Scientist: An arginine stands in the middle of a helical site on large ribosomal subunit protein uL29, our target. The binder is a nanobody, numbered sequentially along its chain.

Target: MAETKKTAKAAVVKTVDDLKKELAEKRNDLLQAKRSRAAGELVNPKALRSLRKDIARLLTQINEKESK

Starting nanobody: ELQLVESGGGLVQAGGSLTVSCAASGDLSRYFMVGWSRQAPGKERELVAEIYNNGIIVYADTVKGRFTISRDNAKNTLYLQMNSLKPEDTAMYYCAADRFGDDDDDLDHWGQGTQVTVSG

In silico complex, binder last:
Amino acid sequence: MAETKKTAKAAVVKTVDDLKKELAEKRNDLLQAKRSRAAGELVNPKALRSLRKDIARLLTQINEKESK
Amino acid sequence: ELQLVESGGGLVQAGGSLTVSCAASGDLSRYFMVGWSRQAPGKERELVAEIYNNGIIVYADTVKGRFTISRDNAKNTLYLQMNSLKPEDTAMYYCAADRFGDDDDDLDHWGQGTQVTVSG
Repeated sequence: MAETKKTAKAAVVKTVDDLKKELAEKRNDLLQAKRSRAAGELVNPKALRSLRKDIARLLTQINEKESK
Repeated sequence: ELQLVESGGGLVQAGGSLTVSCAASGDLSRYFMVGWSRQAPGKERELVAEIYNNGIIVYADTVKGRFTISRDNAKNTLYLQMNSLKPEDTAMYYCAADRFGDDDDDLDHWGQGTQVTVSG
């Protein structure tokens, strides 16, 4: 019997395709935020840093699944 | 400060092919990720393709199988080869390069864009 990880948010195992979709979403969010900053809008620097860290973690997860 | 200049855009008929380029003033091989995005009039900006320094490539679902991202480190140039073009691919195409460092958490570089128009 597989043990369930104790998390507040996730009960679903993510596939590589799911991870790549999430990566693309966070990359779009980061690109939108960077475009807004370049246009002179206020952008929270911690939000940008958080997005970049999420992206790096997704890349690590994808790389582990694809590298076998 | 990194400078990015896109070129190669133009008018092309549906079903045709076009390659856009992004010339960088600095060494692209030192960037954590490089990529392309696009924005059509009246639509949200969307990711098209990106290459990460670990070799992972990500494409938007709308362009998978038709577009190919690549880079030439000797020329500091990023490419997007677009095949089987559709009118919905009409957009301003932007390249970007992003350095991922612990000490500096944000280097945002993007170009002015190159227009791709697909007619037919």

How does the nanobody meet that arginine?

Colleague: It surrounds target R27 with M33, L47, E50, Y52 and D98, the two acids forming salt bridges. Nearby, its F32, Y52 and I56 cover target L59. The structures are modelled, so every effect on binding is a prediction rather than a measurement.

Scientist: What comes of the first round on the nanobody, M33→I + N53→S?

Colleague: Computed binding goes up sharply, making this the current lead. I33 rests against target R27 as methionine did, while position 53 has no stable contact either way. Binder D61 gains target K21, F100 gains target I55, and D108 replaces D106 in pairing with target K34. The stiffer isoleucine may seat the loops better, but neither substitution is tested alone.

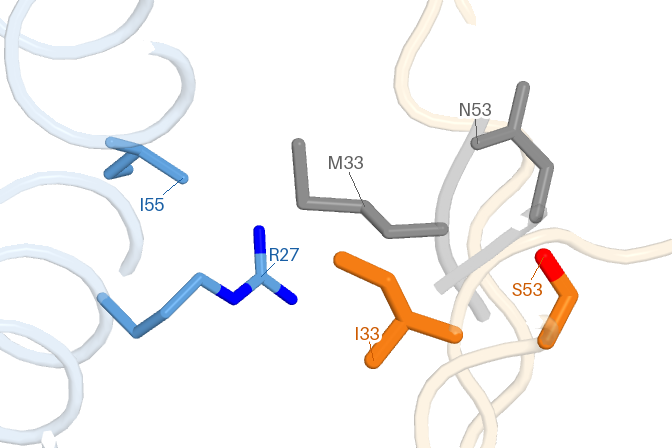
M33→I + N53→S near target R27 and I55, with old side chains gray, new ones orange and target residues blue. Each close-up shows one of several predicted models, with close polar atoms joined by dashes; the text counts only contacts that most of the models share.

Scientist: And G101→S + D102→N in CDR3?

Colleague: Computed binding holds level, so the lead stays. G101's backbone hydrogen bond to target R52 goes, and both new residues only graze that arginine.

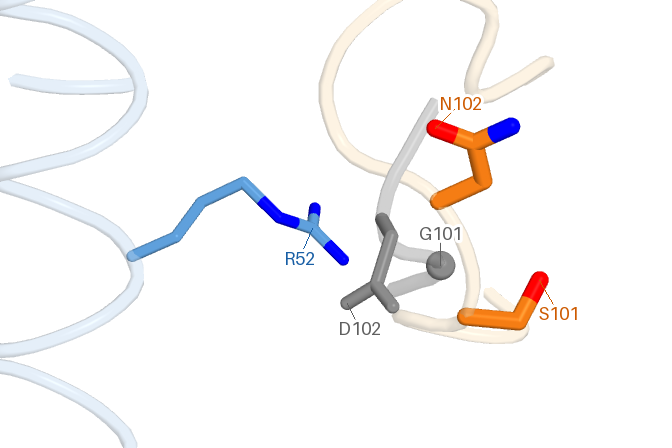
G101→S + D102→N beside target R52.

Scientist: What about I57→T + Y59→R in CDR2?

Colleague: It is equivalent by the score and isn't kept. Before and after, these positions merely brush target K20 and A24, respectively, which may explain the tolerance.

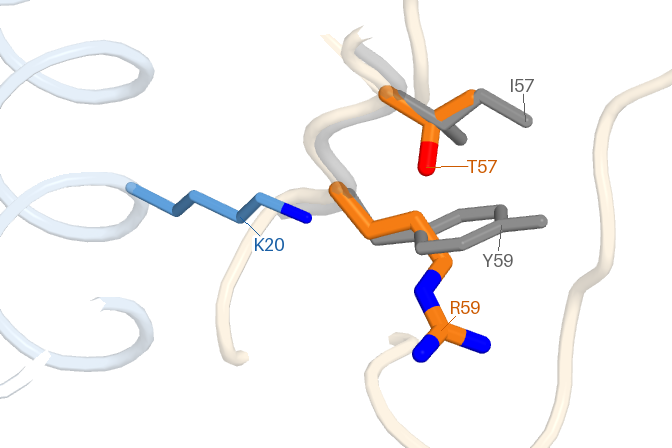
I57→T + Y59→R with target K20.

Scientist: How does E50→G + Y59→F fare?

Colleague: The modelled interface deteriorates badly, leaving no reliable placement for the nanobody. Glycine removes the acid that paired with target R27. That seems a likelier cause than losing a hydroxyl at the peripheral position 59.

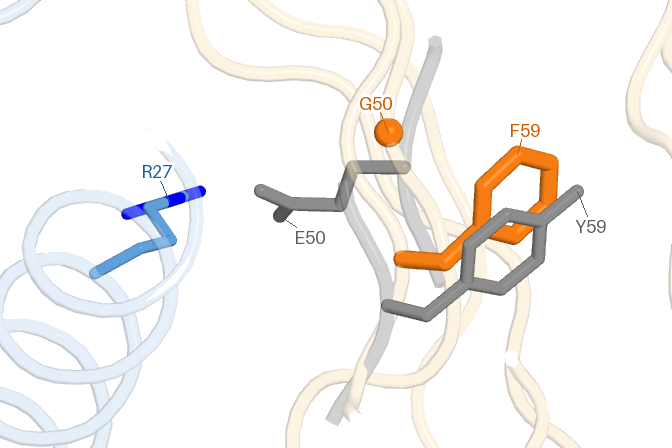
E50→G + Y59→F with target R27.

Scientist: And I56→Y + D98→E?

Colleague: That is expected to hurt greatly, and the binding orientation becomes uncertain. In the lead, I56 lies against target I62, and D98 bridges target R27 and K34. Tyrosine may be too bulky, or the longer glutamate may misplace its charge.

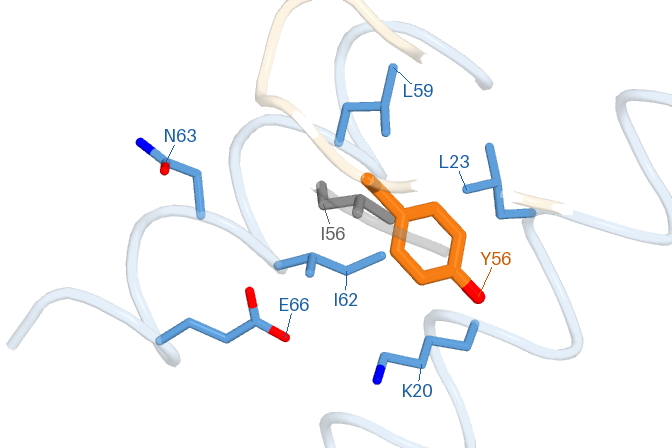
I56→Y among target L23, L59 and I62.

Scientist: What does F32→M + Y52→F + F100→L do?

Colleague: The modelled interface is about as good as before, so the lead stands. F52 keeps target L23 and L59 and adds packing against R27. However, M32 lets go of target L59, and L100 keeps target I55 but loses R52. Gains and losses may cancel.

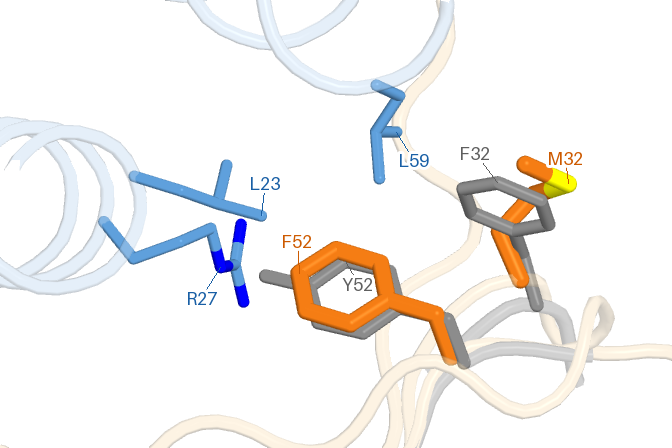
Y52→F + F32→M with target L23, R27 and L59.

Scientist: How about F100→Y + D105→Q?

Colleague: Computed binding hardly moves, and neither is retained. Y100 loses phenylalanine's hold on target R52 and I55. Perhaps in compensation, Q105 settles against target K34 and R37, where aspartate only skimmed R37, and binder I56 reaches target N63.

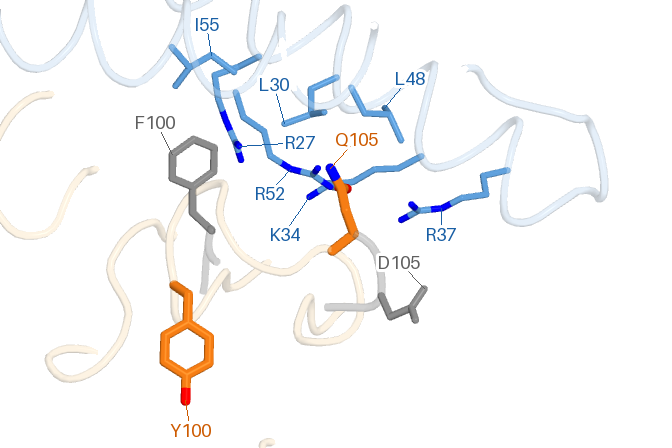
F100→Y + D105→Q with target K34, R37, R52 and I55.

Scientist: And the round with F32→Y + D102→E?

Colleague: It ties with the current lead, which stays. Either ring at position 32 covers target L59, and the longer acid at 102 makes only a glancing approach to target R52.

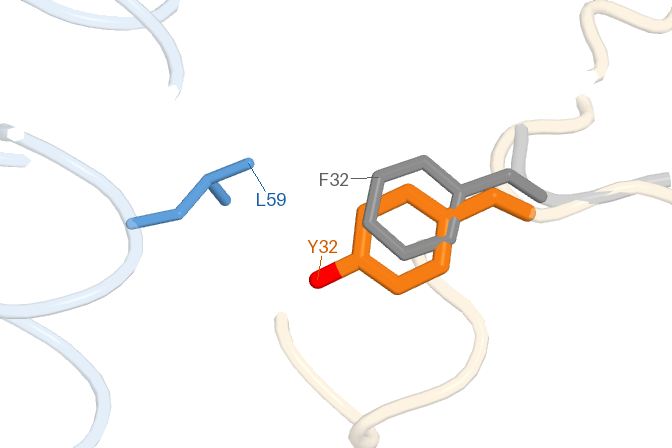
F32→Y beside target L59.

Scientist: What happens with Y59→N + F100→L?

Colleague: Computed binding goes down. N59 loses a faint contact with target A24. L100 only grazes target R27, L30 and I55, where the ring pressed against R52 and I55, and binder R45 leaves target L31. Leucine was tolerated in another combination, so it can't simply take the blame.

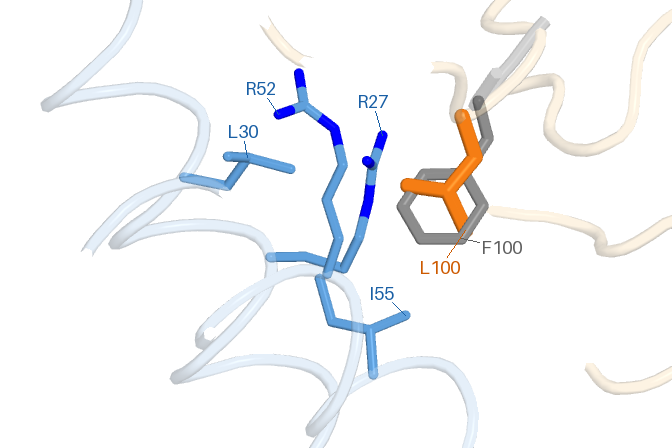
F100→L among target R27, L30, R52 and I55.

Scientist: And E50→W + D104→L?

Colleague: It is far inferior by the score, with no trustworthy pose. The lead has E50 paired with target R27 and D104's backbone hydrogen-bonded to target R37. Both rounds that replace E50, with tiny or bulky residues, fare badly. That suggests its charge matters, though each includes another substitution.

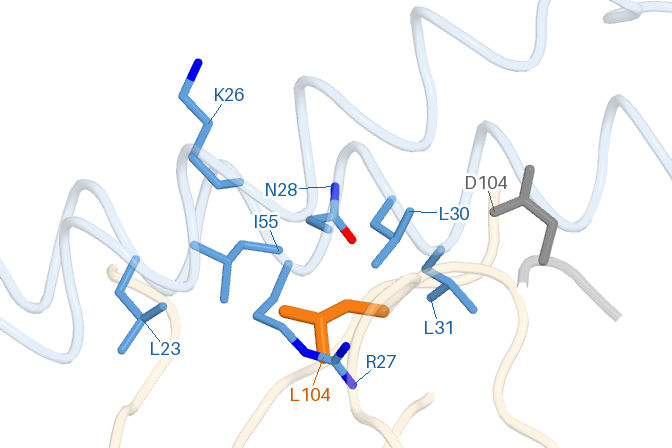
D104→L, with the variant overlaid on the earlier design's pose, shown with target R27, L30 and L31.

Scientist: What about Y52→F + D104→P?

Colleague: The modelled interface improves, and this becomes the current lead. F52 again adds target R27 to L23 and L59, and binder I56 picks up target L59. P104 gives up the backbone bond to target R37 for a light touch on R52, while binder R45 loses target L31. A ring without a hydroxyl may suit this greasy patch, and proline may stiffen CDR3, but their shares can't be separated.

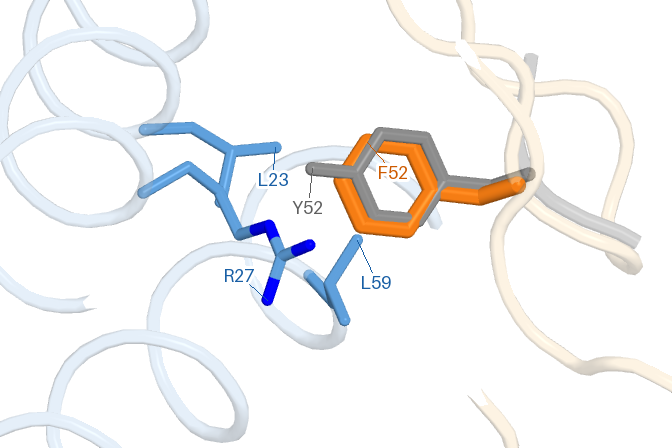
Y52→F with target L23, R27 and L59.

Scientist: How does D106→E + D108→L compare?

Colleague: It is expected to make little difference and isn't carried forward. Position 106 still skims target K34, which loses its salt bridges to binder positions 108 and 98. L108 just reaches target L31. Possibly offsetting this, target R52 gains a salt bridge from binder D102 and a backbone hydrogen bond from F100.

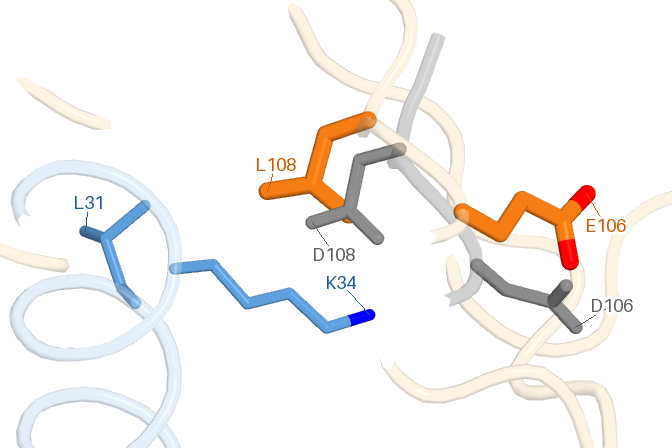
D106→E + D108→L near target L31 and K34.

Scientist: And F52→N + I56→V?

Colleague: That pair is expected to hurt. Small, polar N52 scarcely reaches target L59, where the ring spanned L23, R27 and L59. V56 keeps only target I62, and binder F32 also leaves target L59. Uncovering that leucine plausibly outweighs new contacts with target L31 and A56.

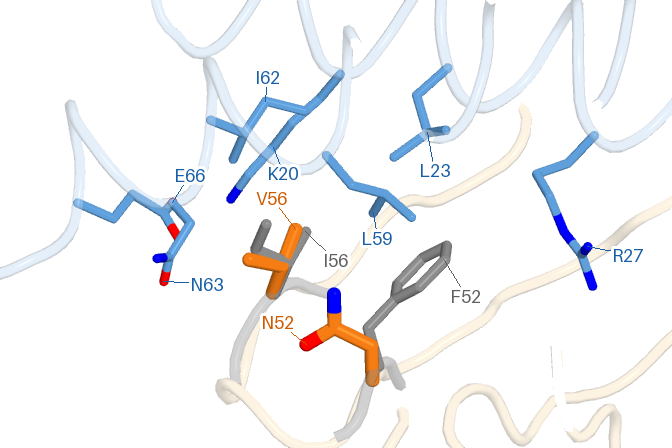
F52→N + I56→V with target L23, R27, L59 and I62.

Scientist: What does F32→K + V58→I + D108→A give?

Colleague: A design superior by the score, which takes over as the current lead. I58 keeps valine's contacts with target K20, L23 and A24 and extends to R27, which binder L47 now meets in place of A24. K32 largely releases target L59. Target K34 loses its salt bridges to binder positions 108 and 98 but gains a backbone hydrogen bond from D106. Fuller packing around target R27 may be the reason, though all three substitutions arrive together.

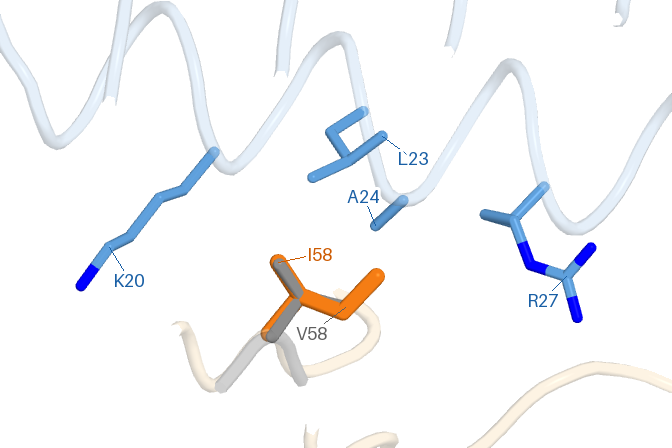
V58→I with target K20, L23, A24 and R27.

Scientist: How about I33→R + I56→L?

Colleague: Computed binding drops steeply. R33 still lies against target R27, but now sets positive charge beside positive charge. L56 keeps target I62 while trading L59 for K20, and the backbone bonds to target R52 and K34 vanish. Repulsion and altered shape could both contribute.

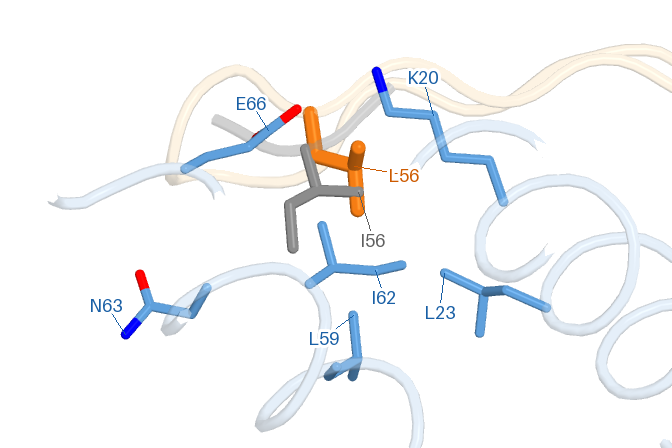
I56→L among target K20, L59 and I62.

Scientist: And G101→S + D105→I?

Colleague: It is inferior by the score. S101 preserves the backbone bond to target R52, but I105 forfeits the salt bridge that D105 makes with target R37 in this lead. Binder L47 shifts from target R27 to A24, and target K34 swaps binder D106 for D98. The missing acid is a plausible cause, although polar glutamine was tolerated there before that bridge formed.

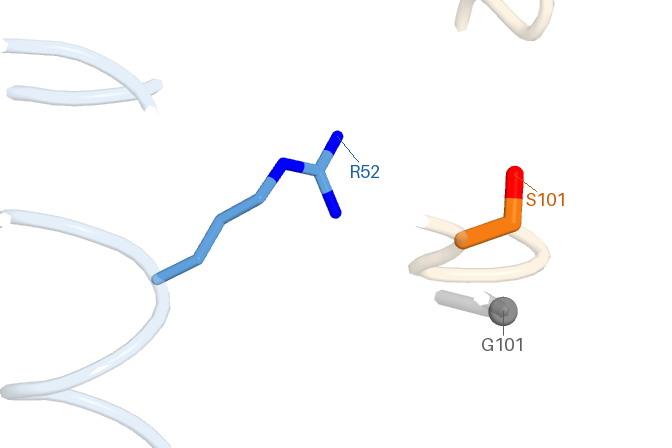
G101→S beside target R52.

Scientist: What comes of I56→Q + I58→F?

Colleague: The modelled interface deteriorates severely, and no dependable arrangement emerges. The isoleucines covered target L59 and I62 and the helix face from K20 to R27. Glutamine may be too polar or phenylalanine too large, but there are no reliable new contacts to settle it.

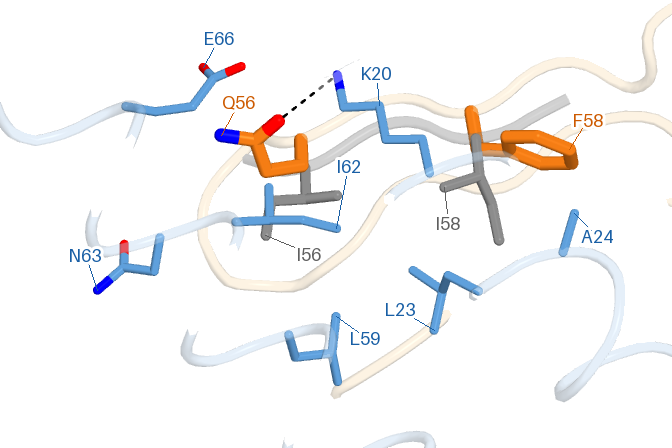
I56→Q + I58→F with target K20, L23, A24, L59 and I62.

Scientist: Which design is best overall?

Colleague: The one carrying M33→I + N53→S, Y52→F + D104→P and F32→K + V58→I + D108→A. It is far superior to the start by the score, and its interface is predicted with confidence.

Final nanobody: ELQLVESGGGLVQAGGSLTVSCAASGDLSRYKIVGWSRQAPGKERELVAEIFSNGIIIYADTVKGRFTISRDNAKNTLYLQMNSLKPEDTAMYYCAADRFGDDPDDLAHWGQGTQVTVSG

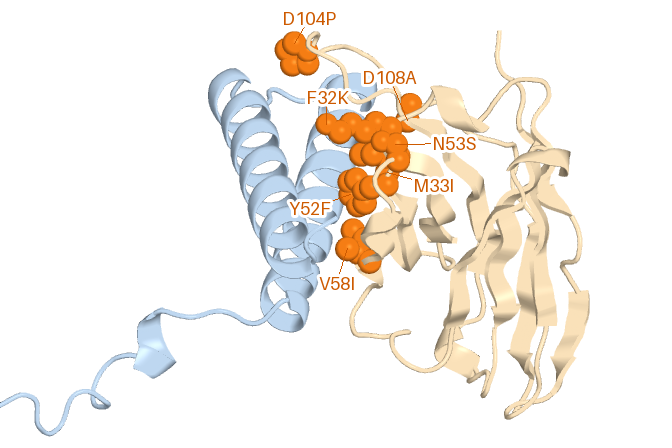
The final complex, with the target pale blue, the binder pale orange and side chains that differ from the start as orange spheres.

Scientist: So what does this target want from a binder?

Colleague: The predictions favor enclosing target R27, whose charged tip and long stem offer different kinds of contact. Binder E50 and D98 supply the acids, while I33, L47, F52 and I58 supply nonpolar packing. Over the neighbouring hydrophobic patch of target L23, L59 and I62, they favor an aromatic ring at binder position 52 and isoleucine at 56.

Around that core, binder F100 lies against target R52 and I55, and the acids D61 and D105 pair with target K21 and R37. Backbone hydrogen bonds link binder R45, G101 and D106 to target Q32, R52 and K34, and framework W110 covers target L31. Binder positions 32, 57, 102 and 108 look more forgiving.

The predictions argue against removing the acid at binder position 50, lengthening the one at 98, or making 105 hydrophobic. They also disfavor positive charge at 33, a small polar residue at 52, a bulky ring at 58, and replacing I56. Each warning comes from combined substitutions, but together they favor acids facing the target's arginines, with closely fitting nonpolar side chains alongside.